Designing a minibinder against a Pedobacter sulfurtransferase

This site on a rhodanese-related sulfurtransferase from Pedobacter poses a mixed chemical problem: its strands and loops expose aromatic and aliphatic side chains among acids and lysines. A helical binder of 82 residues has to cover greasy surface while accommodating charges of both signs. All structures and outcomes here come from computation, and none is a laboratory measurement.

Target sequence: MEILKWLTDWYKSNCDGDWEHSYGIKINTLDNPGWFVGIDLVDTKKDGKIINIKVDNTDDDWYSIKSEGSVFEGYGDSSKLPLLISKFKEFVESSNVQVLK

Starting binder, the first working design: SREAARRARIRVFRQVIRLADQVDNGELDGETFRRLNDALDEVAEAAETVGYSPKTLGMLQHEIERAQAKALRRHREWLAAQ

Folding the sequences together gives this model.
Amino acid sequence: MEILKWLTDWYKSNCDGDWEHSYGIKINTLDNPGWFVGIDLVDTKKDGKIINIKVDNTDDDWYSIKSEGSVFEGYGDSSKLPLLISKFKEFVESSNVQVLK
Amino acid sequence: SREAARRARIRVFRQVIRLADQVDNGELDGETFRRLNDALDEVAEAAETVGYSPKTLGMLQHEIERAQAKALRRHREWLAAQ
């Protein structure tokens, strides 16, 4: 519940009358079975930011998080939707931007 | 059986993720590049046989193609550094 409210608030904060026409959030089930979470980063505060996490324990315990700058992409087994969204929250709330002078 | 097909789909998806990770993290010398390309081709063929829906198959094929393109790019970078 808390994580869904957080995601809703993040989405709302990026809706400026323009961004939501081209970009957004996708949450799909996959028949492997599992989850896909795709979240556009273009023109958000995380535009251009990198993450790459892979966990591969068993057929029933795995997930993958990747961004090469424009989209946060998460895949996971059927139990992983809350975790995938939580990883997005961690990614958004991390201060990875270095101020270069 | 349905369970066997389900397990096969899980394992194919996990293999694509593992291969993409190897493309991301390894030195892509000629032997490694050839091995990863061959493995990506093999998993692409396997993906077509395990009964994914068209939507899931399309997403998986896209991920395989991205890994193949990245492997080639990183191999060319390795060659340029020799």

Binder I10, in helix 1, lies against target P33 and D59 and shares a backbone hydrogen bond with target N32. If I introduce I10L, does binding go down?

Prediction: Yes, it drops, so I10 stays. Leucine touches target N32, D59 and W62 but gives up P33 and the backbone bond. Its branch point may sit badly for reaching the proline.

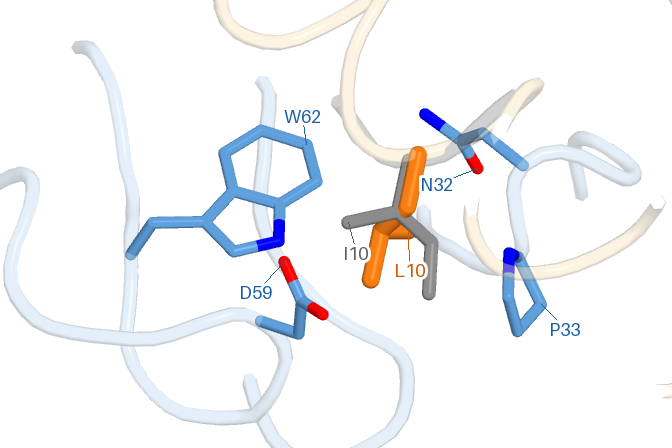
I10L beside target N32, P33, D59 and W62, with the old side chain gray, the new one orange and target residues blue. In every panel, a dashed line is a polar contact in that particular model; a bond that most other predictions lack is treated as absent in the text.

Binder D41, in helix 2, has no lasting contact with the target. Which way does D41S shift affinity?

Prediction: Neither way; affinity is likely unchanged, and the change is not kept. Serine makes no lasting contact either, so this position appears to lie outside the interface.

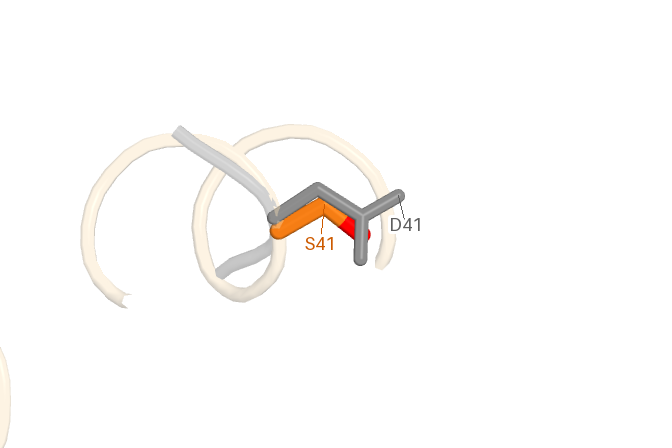
D41S, with no target residue near enough to draw.

Binder I10 still sits by target N32, P33 and D59. Before I order I10M, does it hurt binding?

Prediction: No, it helps, and this becomes the working design. Methionine touches all three residues and adds target W62, though the backbone bond goes. Leucine also reaches W62, so the likely advantage is a flexible, unbranched chain that does so without leaving P33.

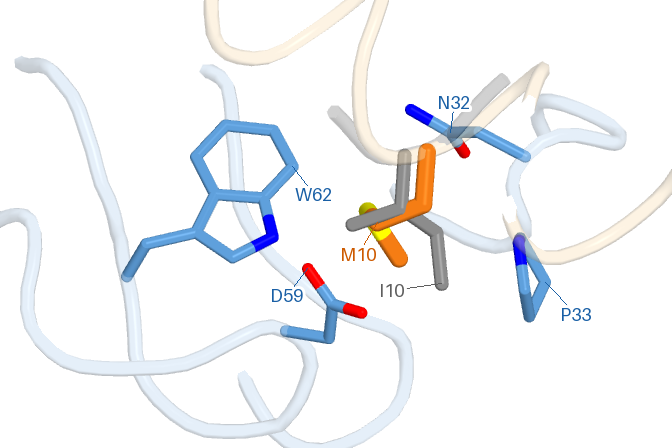
I10M with target N32, P33, D59 and W62.

Binder R66, in helix 3, forms a salt bridge with target E73 and sits near the like charge of target K66. Does binding fall with R66W?

Prediction: Yes, it falls, and arginine stays. Tryptophan rests against target K66 and E68, while the E73 bridge and one from binder D24 to target K66 disappear. A bulky ring probably suits this charged patch poorly.

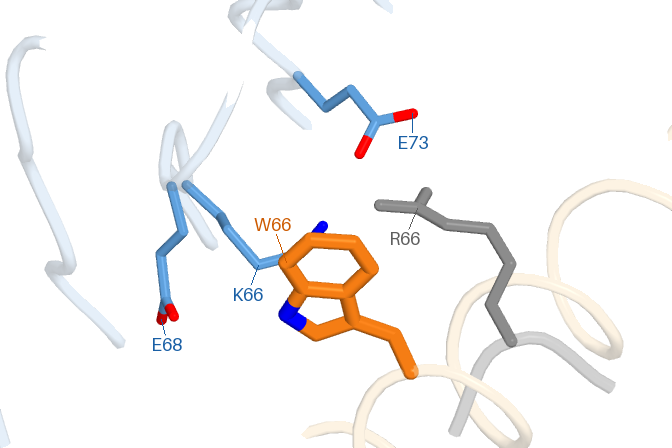
R66W with target K66, E68 and E73.

Binder E63, in helix 3, lies against target Y75 and hydrogen-bonds to it, close to the acidic target E73. In which direction does E63P move affinity?

Prediction: Downward; affinity likely drops, and the design is set aside. Proline only grazes Y75, and binder M10 and F13 lose contacts too. Lacking a backbone NH, proline may distort the helix and shift its neighbours.

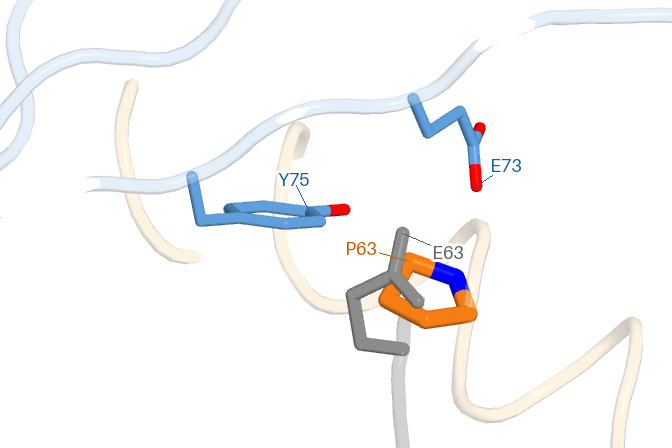
E63P with target E73 and Y75.

Binder M59, in helix 3, covers target L30 and F36. Would ordering M59G cost me binding?

Prediction: Yes, binding suffers badly, so methionine remains. Glycine holds no contact, and the salt bridge from binder D24 to target K54 is lost. Removing the side chain presumably uncovers a hydrophobic patch and loosens the helix.

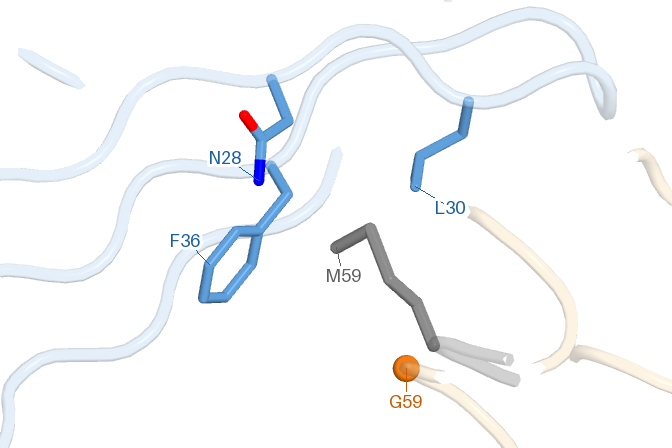
M59G with target N28, L30 and F36.

In helix 1, binder R6 touches target P33. Binder R14 forms salt bridges with target D56 and D59 while lying along T58 and W62. Binder D24 hydrogen-bonds to target N52 and pairs with K54 and K66. If I introduce R6I+R14Y+D24G, does binding go down?

Prediction: Yes, it drops steeply, and none of these changes is kept. The binder can no longer be placed reliably on the target. Losing charge pairs at both acidic and basic patches is a plausible cause, but this design cannot single out one change.

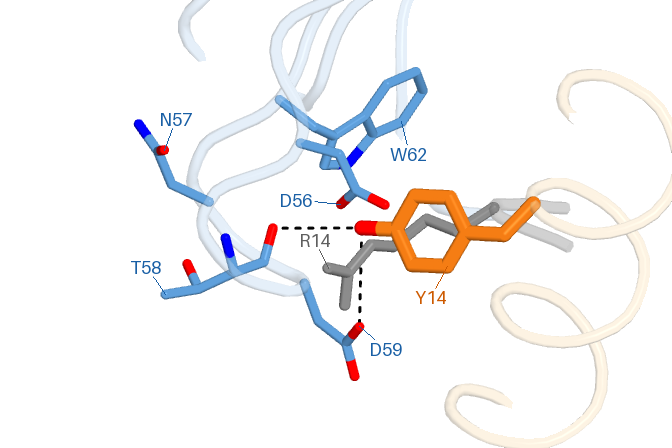
R14Y with target D56, N57, T58, D59 and W62.

Binder R6 meets only target P33. Which way does R6M alone shift affinity?

Prediction: Upward; affinity likely rises, and M6 joins the working design. Methionine touches the same proline, so the contacts do not explain the gain. An uncharged, greasy chain may simply be a better neighbour for that nonpolar ring.

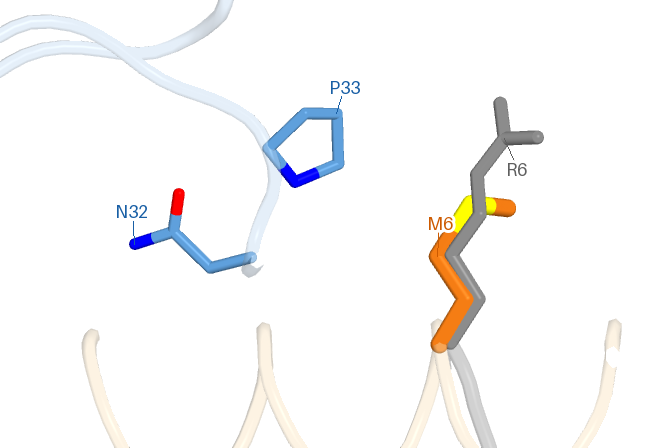
R6M with target N32 and P33.

Binder M59 still covers target L30 and F36. Before I order M59H, does it hurt binding?

Prediction: No, it is essentially neutral, and the working design stands. Histidine keeps both contacts and also meets target Y75, with a hydrogen bond. Unlike glycine it fills the space, and the new bond may offset the cost of burying a more polar group.

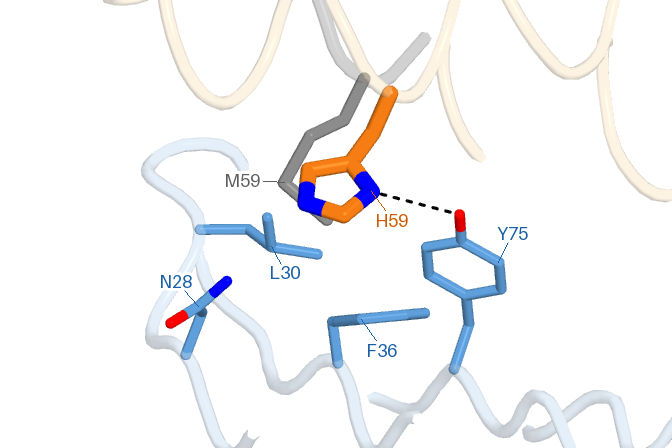
M59H with target N28, L30, F36 and Y75.

Binder K55, in helix 3, just brushes target N28 and T29. Does K55Q lower binding?

Prediction: No, it holds steady, and lysine stays. Glutamine has only a faint contact with target N28, suggesting that charge matters little at this edge.

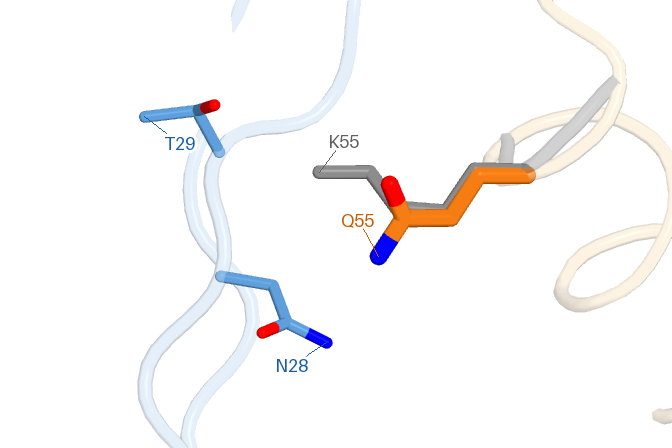
K55Q with target N28 and T29.

In helix 1, binder F13 nestles among target L30, N32, W62 and Y75, while binder A20 makes no lasting contact. Binder M59 lies on target L30 and F36. Where does F13W+A20Q+M59H take affinity?

Prediction: Upward; affinity likely rises, and all three changes enter the working design. W13 keeps target N32, W62 and Y75 but leaves L30. Q20 reaches target K54, and H59 again adds a hydrogen bond to Y75. Since M59H alone is neutral, the larger ring, the new lysine contact or some combination probably accounts for the gain.

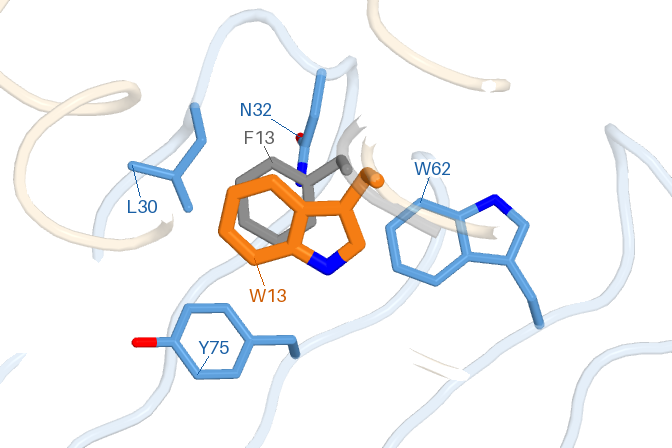
F13W with target L30, N32, W62 and Y75.

Binder R66 now lies against target K66 and still pairs with target E73. Would ordering R66Q cost me binding?

Prediction: No, it makes little difference, and arginine is retained. Glutamine trades the salt bridge for a hydrogen bond to target K66 and removes a pairing of like charges. The bridge thus looks replaceable, and tryptophan's trouble more likely comes from its bulk or weak polarity.

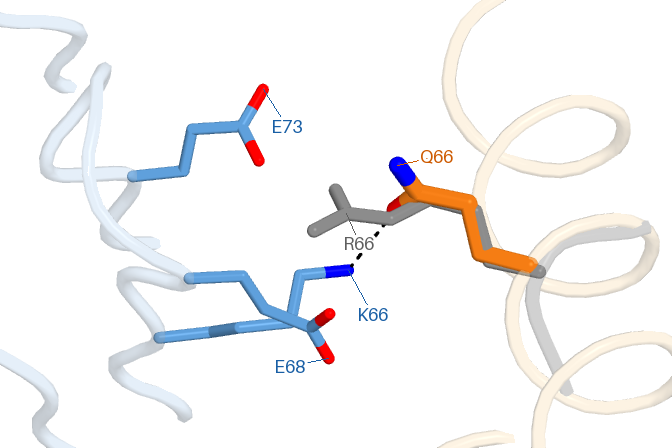
R66Q with target K66, E68 and E73.

Binder R18, in helix 1, forms a salt bridge with target D56. If I introduce R18I, does binding go down?

Prediction: Yes, by a wide margin, so R18 stays. Isoleucine scarcely reaches D56, and binder I17 loses touch with target S64. A short hydrocarbon cannot pair with a carboxylate, which probably explains the loss.

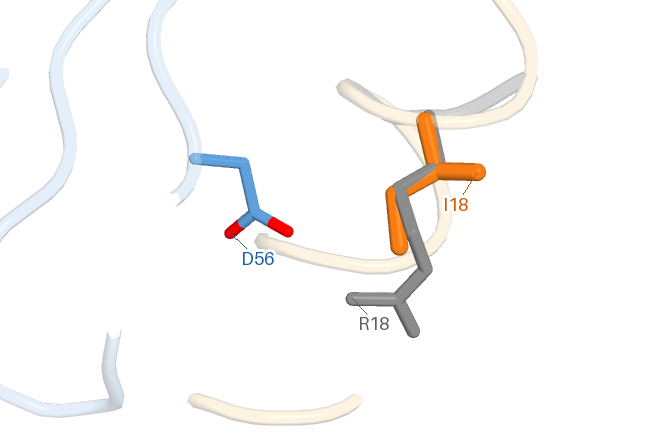
R18I with target D56.

In the current working design, binder E63 pairs with target K66 and rests against Y75, near E73. Which way does E63P shift affinity in this setting?

Prediction: Downward; affinity likely drops sharply, and glutamate stays. Proline loses the salt bridge and hardly meets Y75. Binder R9 loses its salt bridge to target D31, and binder M10 comes away from target P33. Such distant effects again suggest that a distorted helix reseats the binder.

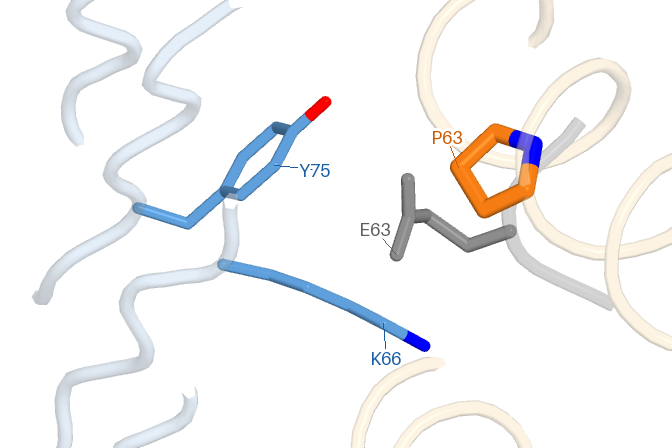
E63P with target K66 and Y75.

Binder E63 has those same neighbours, target K66, E73 and Y75. Before I order E63K, does it hurt binding?

Prediction: No, it is about neutral, and the working design is unchanged. Lysine keeps the Y75 contact and hydrogen-bonds to target S64. With charge reversal tolerated, proline's penalty probably reflects helix geometry and lost tyrosine contact more than the missing acid.

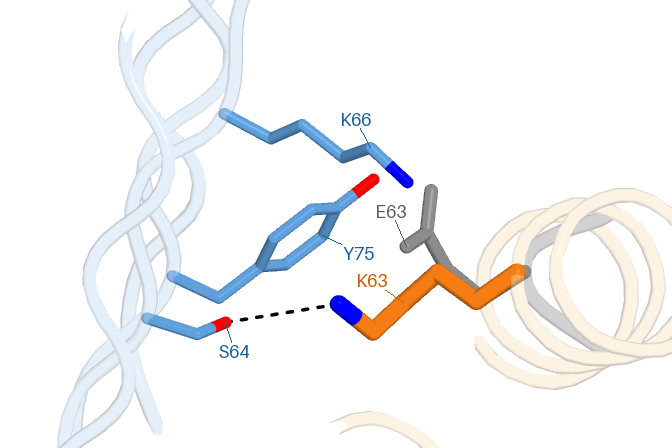
E63K with target S64, K66 and Y75.

Binder R11, in helix 1, forms a salt bridge with target D59. Does binding fall with R11N?

Prediction: No, it holds steady, and arginine is kept. Asparagine only skims D59. Binder R14 still pairs with that aspartate, which may make the bridge from R11 dispensable.

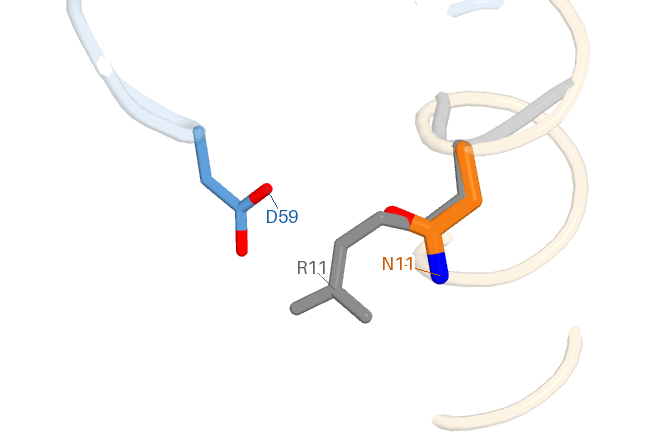
R11N with target D59.

Binder R14 pairs with target D56 and D59 and stretches across T58 and W62. In which direction does R14Q move affinity?

Prediction: Downward; affinity likely drops a great deal, so R14 stays. No dependable bound arrangement emerges. Glutamine is shorter and uncharged, and presumably cannot link the two aspartates. The same loss could explain the result for the design containing R14Y.

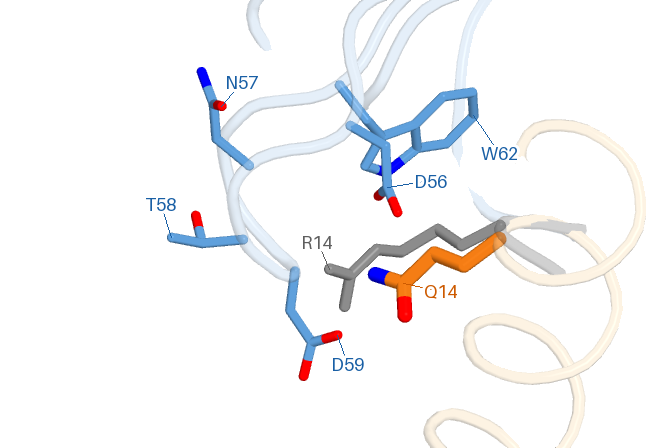
R14Q laid onto the earlier design's pose, with target D56, N57, T58, D59 and W62.

The best design overall carries R6M+I10M+F13W+A20Q+M59H. Its interface is modelled with confidence, and it is predicted to bind far better than the starting binder.

Final sequence: SREAAMRARMRVWRQVIRLQDQVDNGELDGETFRRLNDALDEVAEAAETVGYSPKTLGHLQHEIERAQAKALRRHREWLAAQ

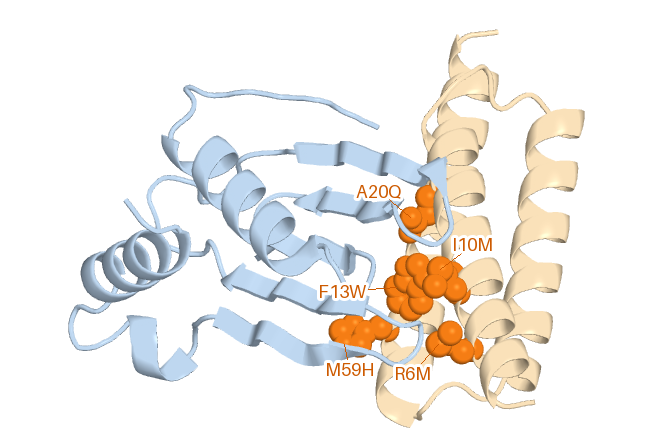
The whole final complex, with the target pale blue, the binder pale orange and side chains that differ from the start as orange spheres.

The predictions favor a binder that meets this target with helices 1 and 3 and supplies positive charge to its acidic patch. Keep arginine at binder position 14 for target D56 and D59, and at 18 for D56. They also favor methionine at binder positions 6 and 10, against target P33 and, from 10, W62. Position 13 takes a large aromatic beside target W62 and Y75, although tryptophan there and glutamine at 20 are supported only as part of a combined change. Binder position 59 needs a side chain that covers target L30 and F36, and either methionine or histidine serves.

Binder positions 11, 41 and 55 tolerate the polar replacements tried, 63 accepts a long side chain of either charge, and 66 accepts arginine or glutamine. The predictions argue against leucine at 10, glycine at 59, proline at 63, tryptophan at 66 and, above all, uncharged replacements for the arginines at 14 and 18.